Notes on a minibinder against an ArnR1-like winged helix-turn-helix domain

The target is an ArnR1-like winged helix-turn-helix domain-containing protein from the Asgard group.

Target sequence: MLEKEKVIIDVLDIFVSARRGLAFSDIMFQLNDIYQSRGAMMEKSLLEDIMNDLTMQGHLNKFKVGTVDTWKITEEGEDYFYSM

Starting binder sequence: SRIARAARYAIEQLGRIYGEVKRGEISLEEAIDRVLDLVEMMYRAAETEKQREIFQFQYNAWRRLKANPPPRKKLARVIRVLRNKVKQLLAAV

The predicted pose of the binder on its target:
Amino acid sequence: MLEKEKVIIDVLDIFVSARRGLAFSDIMFQLNDIYQSRGAMMEKSLLEDIMNDLTMQGHLNKFKVGTVDTWKITEEGEDYFYSM
Amino acid sequence: SRIARAARYAIEQLGRIYGEVKRGEISLEEAIDRVLDLVEMMYRAAETEKQREIFQFQYNAWRRLKANPPPRKKLARVIRVLRNKVKQLLAAV
């Protein structure tokens, strides 16, 4: 079973490591890759909630690349990750 | 205590590394290697499972930072963030 707080950490890790904009499908793919060996599947609604929360908190910045919603980590999000 | 002594040393050394990075006196790779040494020292000095978890997390994060070093200004900021974390830990001991 996926714990929200641990998923948040993995999401931030992905964005910190990528250092570029990522679409929702990019994050979903990488999380499923991580969790597949544990017999778990990342729920879309949970990831949507996490992405919205991190954006509202100022840890992610959401923008459009063409018609595609894209997110990138902010300086505040990086500081938050490295303060854990 | 062992963790308190290690924390005081790490705080001092992280301050020096921060300054050297800001002034361009040290390569990014050397700075990261020195930070990794300090994080490993903190892990070894840890007295609780929570402390070990913190420094295991930091070690893994800094190893990824070594694999893809950030710009100098960002590295300096991340060093300062870690130093503040160690200061918070020391205050709680």
């Amino acid at each position: 079973m996926l714990e929200k707080e641990k998923v948040i950490i993995d999401v931030l890790d992905i964005f910190v490591s990528a250092r570029r904009g990522l679409a929702f499908s990019d994050i979903m793919f990488q999380l499923n890759d991580i969790y597949q060996s544990r017999g778990a599947m990342m729920e879309k609604s949970l990831l949507e909630d996490i992405m919205n929360d991190l954006t509202m908190q100022g840890h992610l910045n959401k923008f459009k690349v063409g018609t595609v919603d894209t997110w990138k980590i902010t300086e505040e999000g990086e500081d938050y990750f490295y303060s854990m | 205590s062992r963790i308190a002594r290690a924390a005081r040393y790490a705080i001092e050394q992280l301050g020096r590394i921060y300054g050297e990075v800001k002034r361009g006196e040290i390569s990014l790779e050397e700075a990261i290697d020195r930070v990794l040494d300090l994080v490993e020292m903190m892990y070894r000095a840890a007295e609780t499972e929570k402390q070990r978890e913190i420094f295991q997390f930091q070690y893994n994060a800094w190893r990824r930072l070594k694999a893809n070093p950030p710009p100098r200004k960002k590295l300096a900021r991340v060093i300062r963030v870690l130093r503040n974390k160690v200061k918070q830990l020391l205050a709680a001991v």

Every structure here, and every verdict on binding, comes from computation; nothing has been measured at the bench.

The first step combines F57I, R64H and R77Q, and together they are likely a serious setback, so the starting design stays the best design so far. In that design, binder Phe57 on helix 3 rests against target Phe81 and Met84, binder Arg64 forms a salt bridge with target Asp13, and binder Arg77 on helix 4 pairs with target Glu75 and Asp79. With the mutations in, the model finds no reliable placement for the binder. A plausible reason is lost charge pairing, since glutamine is neutral and histidine only weakly basic, but the three changes can't be separated.

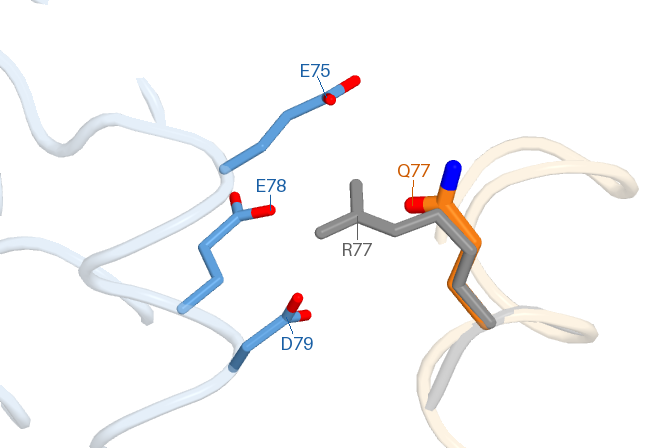
Close-up of R77Q laid onto the earlier design's pose, with the old side chain in gray, the new one in orange and target Glu75, Glu78 and Asp79 in blue. Only one of the repeated predictions is pictured each time, with dashes for its possible hydrogen bonds; the text goes by what most predictions agree on, which may be fewer bonds.

Entry for K85Y, a single mutation near the end of helix 4; relative to the best design so far, predicted binding deteriorates sharply. The starting design is kept. Its Lys85 side chain hydrogen-bonds to the backbone of target Ser83 and lies against that residue. With tyrosine there, the predicted docking is no longer dependable. Perhaps a bulky, rigid ring cannot replace a slim, flexible chain beside so small a residue.

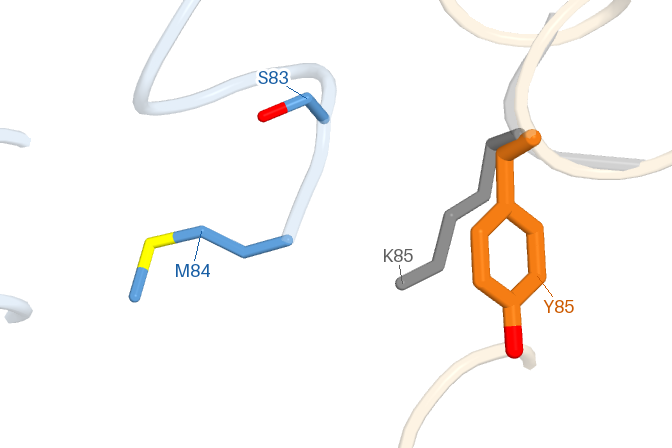
Close-up of K85Y laid onto the earlier design's pose, with target Ser83 and Met84 drawn.

If the binder takes on N68G, V81H and K85Y together, its engagement with the target will likely be badly impaired, and the starting design carries on. Asn68, in the loop between helices 3 and 4, offers its backbone to target Arg19 in a hydrogen bond. Val81 sits against target Asp79, Tyr82 and Ser83, and Lys85 holds Ser83 as before. None of these contacts can be traced in the new model. K85Y alone already has this effect, so the step says little about the other two, though histidine is a more polar choice than valine beside Tyr82.

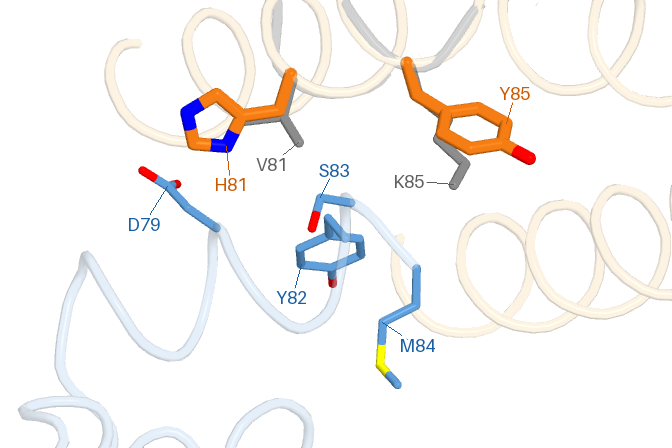
Close-up of V81H and K85Y laid onto the earlier design's pose, with target Asp79, Tyr82, Ser83 and Met84 drawn.

When F57Y, K74Y and V78T are introduced into the best design so far, predicted binding to the target declines by a large margin, and none is carried forward. Before the change, Phe57 touches target Phe81 and Met84, Lys74 on helix 4 forms a salt bridge with target Glu78, and Val78 lies on target Tyr82. Afterwards the binder has no settled position. Two of the mutations add a hydroxyl to a greasy contact and the third removes a positive charge; any of these might hurt, and the step doesn't say which does.

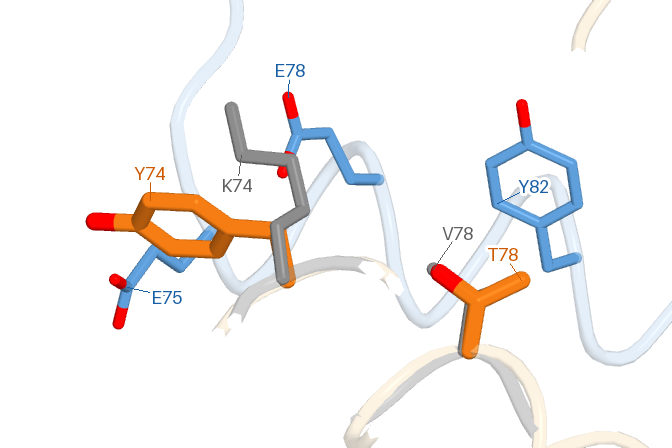
Close-up of K74Y and V78T laid onto the earlier design's pose, with target Glu75, Glu78 and Tyr82 drawn.

Introducing F57W, L65T and R77L into the binder greatly lowers its predicted affinity for the target. The starting design remains the best so far. Phe57 and Arg77 have the contacts already described, while Leu65 on helix 3 only grazes target Arg19 and Tyr82. The model with all three changes gives no pose worth reading. Leucine cannot pair with the acidic Glu75 and Asp79, which may be part of the trouble, but the larger tryptophan and the more polar threonine arrive at the same time.

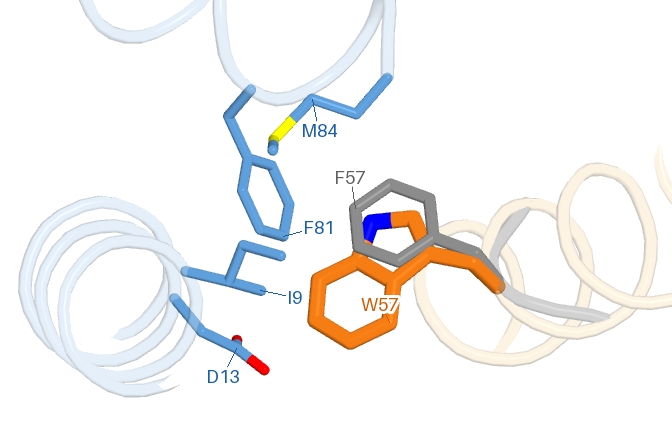
Close-up of F57W laid onto the earlier design's pose, with target Ile9, Asp13, Phe81 and Met84 drawn.

What happens to binding with F57I, now tried alone, is that it is predicted to go down, and far down. The starting design is kept. This time the loss belongs to one position: swapping the phenylalanine that meets target Phe81 and Met84 for isoleucine is enough to leave the model without a credible complex. Isoleucine is still hydrophobic, so the likely shortfall is the flat aromatic ring.

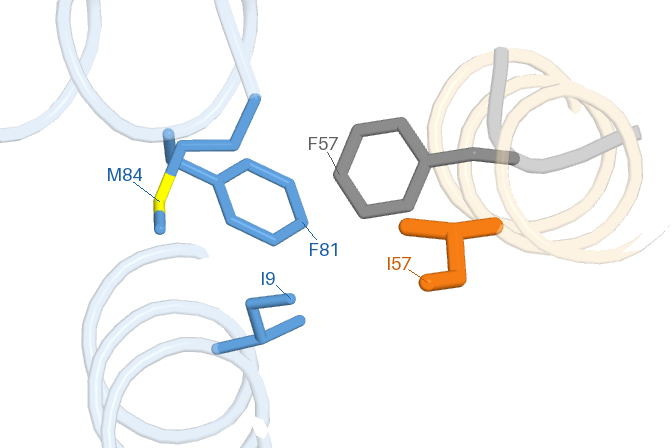
Close-up of F57I, with target Ile9, Phe81 and Met84 drawn.

A61V is likely an improvement, a plain one, and it becomes part of the best design so far. Residue 61 of the binder, on helix 3, lies against target Phe81 and Tyr82 both before and after. Valine offers these aromatic rings more hydrophobic surface than alanine does, which may be the benefit. The rest of the contact list doesn't explain the gain: the backbone hydrogen bonds from Asn68 and Pro69 to target Arg19 disappear, as does the close packing of Lys74 on Glu78, though its salt bridge remains.

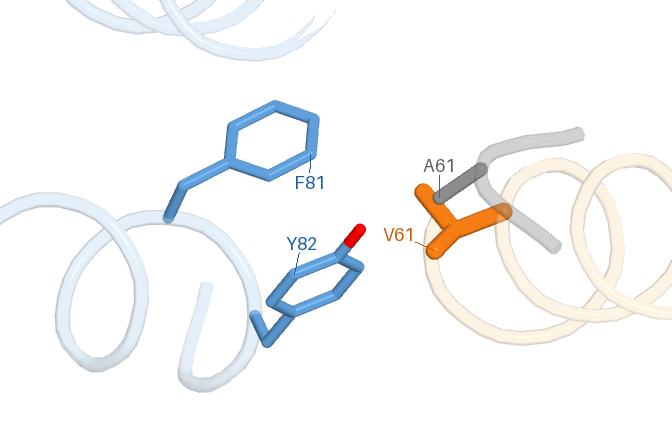
Close-up of A61V, with target Phe81 and Tyr82 drawn.

Entry for Q58K, V61I and L75V; relative to the best design so far, predicted binding deteriorates, clearly but not drastically. The A61V design stays in place. On paper little is lost. The Gln58 side chain hydrogen-bonds to the backbone of target Tyr82, and Lys58 does so too, adding the backbone of Met84. Ile61 still covers Phe81 and Tyr82, and residue 75 has no steady contact either way. Only Lys85 loses its packing on target Ser83. These contacts don't account for the result, and no one mutation can be blamed.

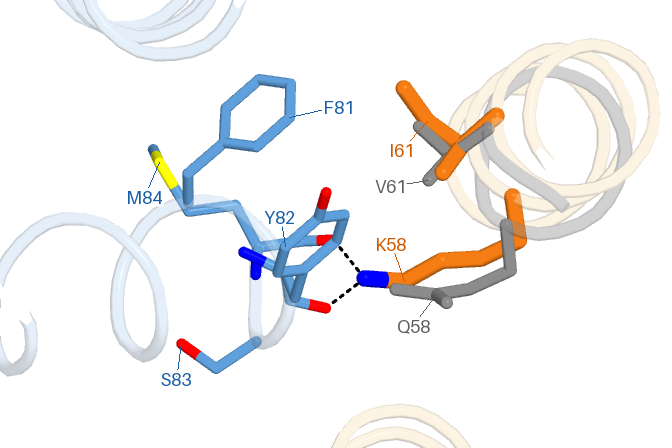
Close-up of Q58K and V61I, with target Phe81, Tyr82, Ser83 and Met84 drawn.

If the binder takes on Q58V, its engagement with the target will likely be severely impaired, so Gln58 is retained. The glutamine side chain makes a hydrogen bond to the backbone of target Tyr82. Valine's side chain cannot make one, and the model no longer commits to a binding position. Leaving that polar backbone without its partner is a reasonable explanation.

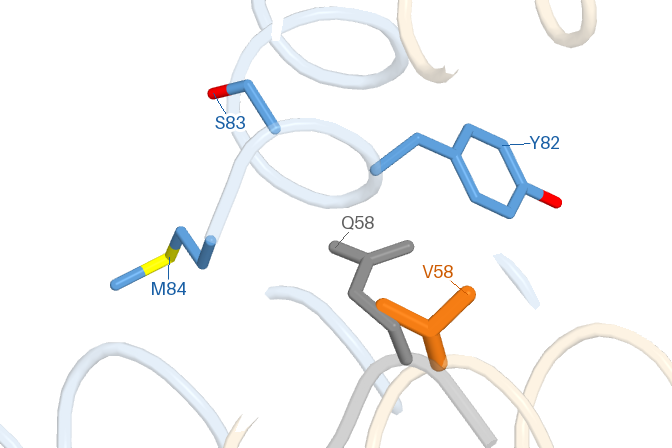
Close-up of Q58V, with target Tyr82, Ser83 and Met84 drawn.

When F57I, R64Y and V81I are introduced into the best design so far, predicted binding to the target declines heavily, and all three are dropped. Phe57 here reaches target Ile9 as well as Phe81 and Met84, Arg64 holds Asp13 by a salt bridge, and Val81 sits among Asp79, Tyr82 and Ser83. No trustworthy interface survives. F57I was damaging alone before A61V came in, so it may well be enough here; tyrosine also lacks the charge to pair with Asp13. V81I, a mild change, remains unjudged.

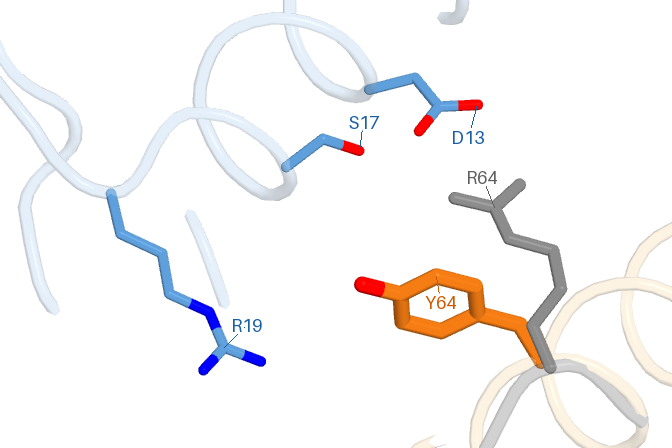
Close-up of R64Y laid onto the earlier design's pose, with target Asp13, Ser17 and Arg19 drawn.

Introducing Y18E, L28P and K50R into the binder keeps its predicted affinity for the target about the same. The set is not carried forward. Residues 18 and 28, on helices 1 and 2, have no steady contact with the target before or after. Residue 50, on helix 3, forms a salt bridge with target Glu5 as lysine and again as arginine. Like charge replaces like, which fits the flat result. Proline can be awkward in a helix, but no cost shows here.

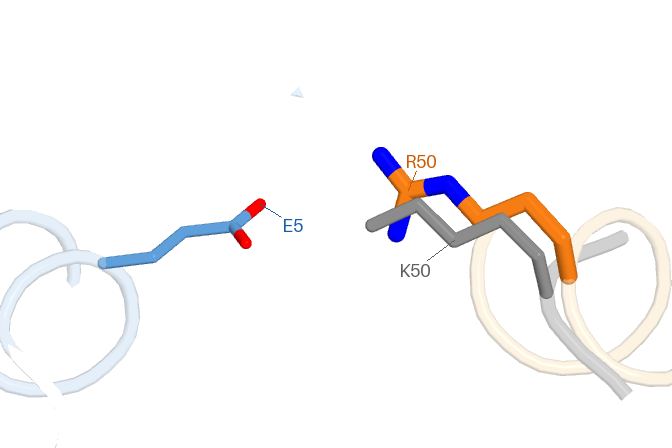
Close-up of K50R, with target Glu5 drawn.

What happens to binding with K50R, L65F and K74Y is that it is predicted to go up, plainly, and all three join A61V in the best design so far. Phe65 lies against target Tyr82, as Leu65 did, now with an aromatic ring. Tyr74 gives up the lysine's salt bridge with Glu78 but rests on Glu78 and Tyr82 and hydrogen-bonds to Tyr82. Binder Arg77 adds a salt bridge to Glu78, perhaps making up for the lost charge. Arg50, by contrast, now has only a loose hold near Glu5 and Met84. The gain belongs to the set; the step doesn't divide it.

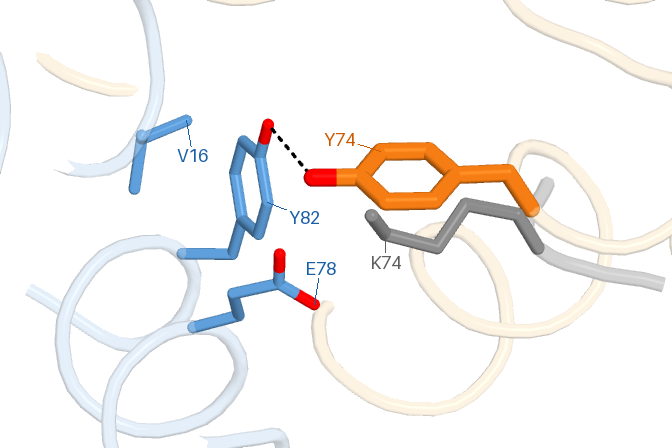
Close-up of K74Y, with target Val16, Glu78 and Tyr82 drawn.

A7L is likely a wash, and the best design so far is unchanged. Residue 7 is on helix 1, with no steady contact to the target as alanine or as leucine. A larger greasy side chain there has nothing on the target to press against, so a neutral prediction is unsurprising.

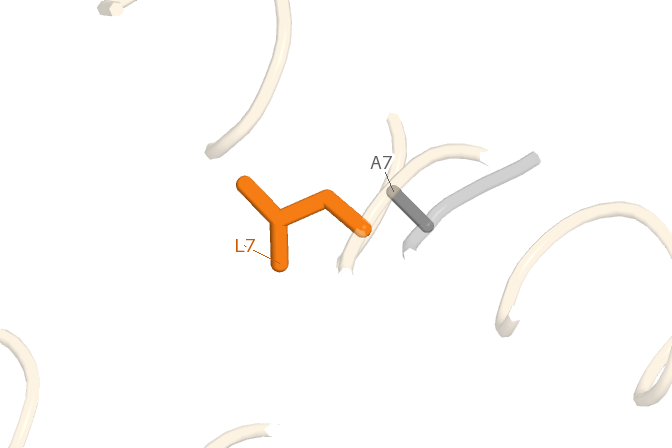
Close-up of A7L, where no target residue is near enough to be drawn.

Entry for I54F, F57A and V81A; relative to the best design so far, predicted binding deteriorates by a wide margin, and the design stays as it was. Ile54 makes only slight contact with target Met84, whereas Phe57 covers Phe81 and Met84 and Val81 covers Asp79, Tyr82 and Ser83. The new model has no firm pose. Two alanines remove much of the hydrophobic surface, a likely cause, though the step cannot weigh one against the other.

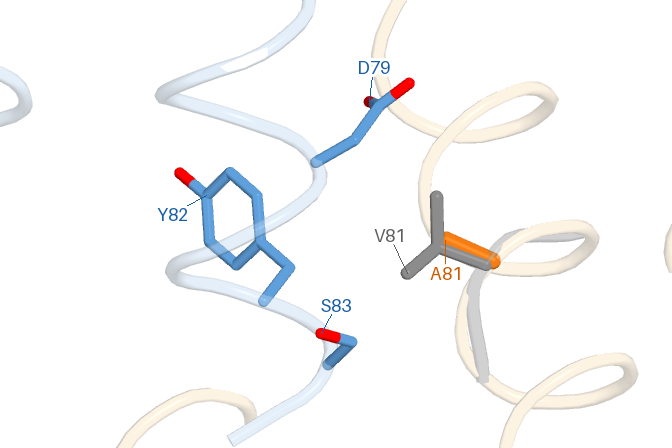
Close-up of V81A laid onto the earlier design's pose, with target Asp79, Tyr82 and Ser83 drawn.

If the binder takes on Y18E, its engagement with the target will likely be preserved at about the same level. The mutation is not adopted. Tyr18 on helix 1 has no steady contact with the target, and neither does Glu18. Even a change from an aromatic ring to a negative charge seems to matter little this far from the interface.

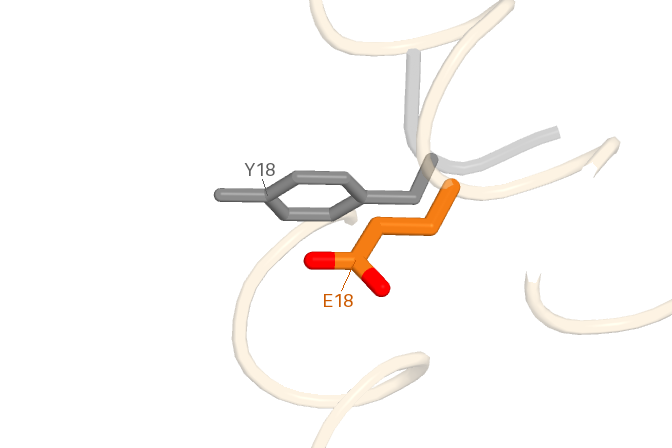
Close-up of Y18E, where no target residue is near enough to be drawn.

When F65Y is introduced into the best design so far, predicted binding to the target declines steeply, and Phe65 stays. The phenylalanine lies on target Tyr82. Tyrosine keeps the ring and adds a hydroxyl, yet the model loses its grip on where the binder sits. The added polar group may be poorly placed in a greasy contact, but so large an effect from so small a change deserves some caution.

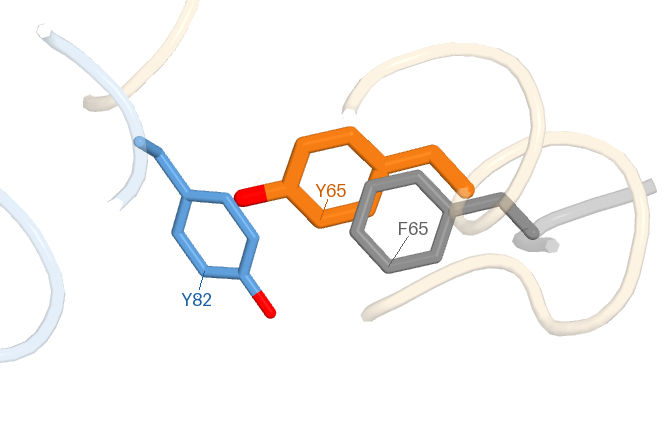
Close-up of F65Y, with target Tyr82 drawn.

Introducing F65A into the binder lowers its predicted affinity for the target, again by a large amount, and Phe65 is kept once more. Alanine removes the ring that covers target Tyr82 and leaves little to replace it. No dependable pose results. The likely loss is hydrophobic contact.

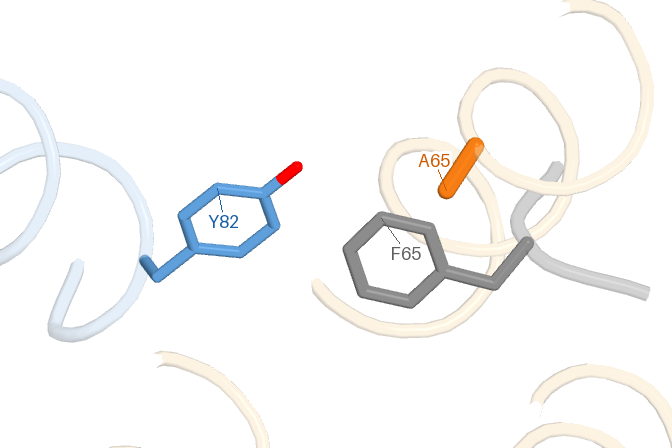
Close-up of F65A, with target Tyr82 drawn.

What happens to binding with R77Y is that it is predicted to go far down, so Arg77 stays. Here the complex can still be read. Arg77 forms salt bridges with target Glu75, Glu78 and Asp79. Tyr77 instead hydrogen-bonds to Asp79, both backbone and side chain, and leans on Tyr82, while binder Tyr74 gains a hydrogen bond to Glu78. Val81 loses its contacts with Asp79 and Ser83. The new bonds apparently don't repay the loss of a positive charge facing three acids.

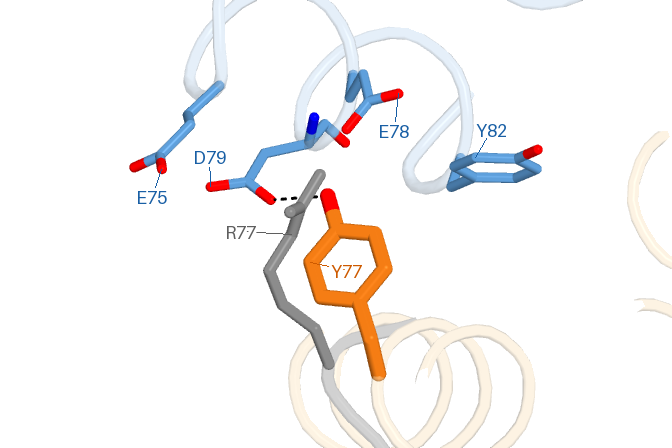
Close-up of R77Y, with target Glu75, Glu78, Asp79 and Tyr82 drawn.

F57I, R77N and V78F together are likely a severe setback, and none is kept. Phe57 meets Phe81 and Met84, Arg77 holds its three acidic partners, and Val78 lies on Tyr82; after the change, no interface can be read with confidence. Neutral asparagine cannot form Arg77's salt bridges, and F57I was harmful alone in the starting design. Whether the larger Phe78 adds to the damage is unknown.

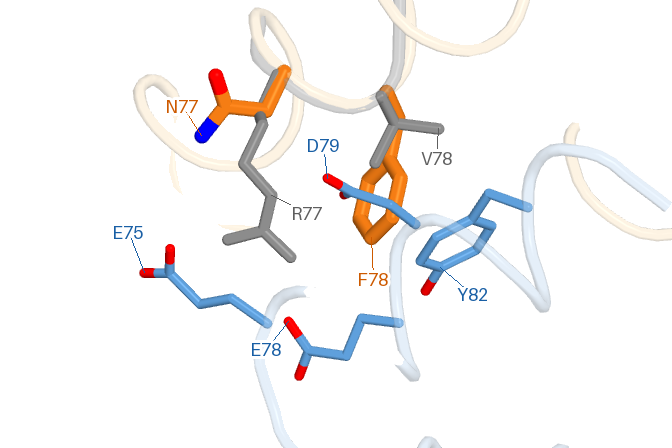
Close-up of R77N and V78F laid onto the earlier design's pose, with target Glu75, Glu78, Asp79 and Tyr82 drawn.

The best design overall is therefore the start plus A61V, K50R, L65F and K74Y, and it is predicted to bind far better than the start.

Final binder sequence: SRIARAARYAIEQLGRIYGEVKRGEISLEEAIDRVLDLVEMMYRAAETERQREIFQFQYNVWRRFKANPPPRKYLARVIRVLRNKVKQLLAAV

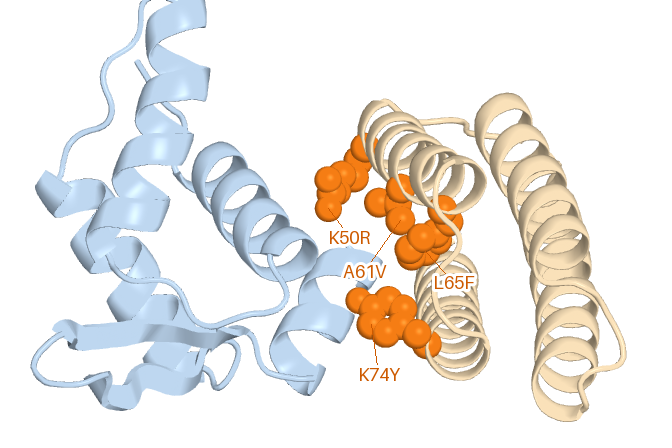
The whole final complex, with the target in pale blue, the binder in pale orange and the side chains that differ from the start shown as orange spheres.

What this target wants, as far as the predictions go, is a greasy, partly aromatic face on helices 3 and 4, framed by positive charge. Position 57 favors phenylalanine against Phe81 and Met84: isoleucine fails alone, and tyrosine, tryptophan and alanine appear only in failing sets. Position 65 favors phenylalanine on Tyr82, with tyrosine and alanine both costly. Position 61 gains from valine over alanine; isoleucine is unresolved. Valine is the safe choice at 78 and 81, though its replacements were never tested alone.

Position 77 calls for arginine facing Glu75, Glu78 and Asp79. Tyrosine fails there alone, and the neutral glutamine, leucine and asparagine fail in company. Arginine at 64, opposite Asp13, looks worth keeping, with less certainty. At 58 the side chain should be able to hydrogen-bond to the backbone of Tyr82; glutamine does this, while valine cannot. Lysine at 85 suits Ser83 better than tyrosine does. Tyrosine at 74 belongs to the best set but also to a failing one, so its value may depend on its neighbors. Position 50 tolerates lysine or arginine.

The predictions favor avoiding lost charge opposite the acidic residues and shrunken or needlessly polar side chains on the greasy face. Positions 7 and 18, away from the target, appear free to vary but offer little gain.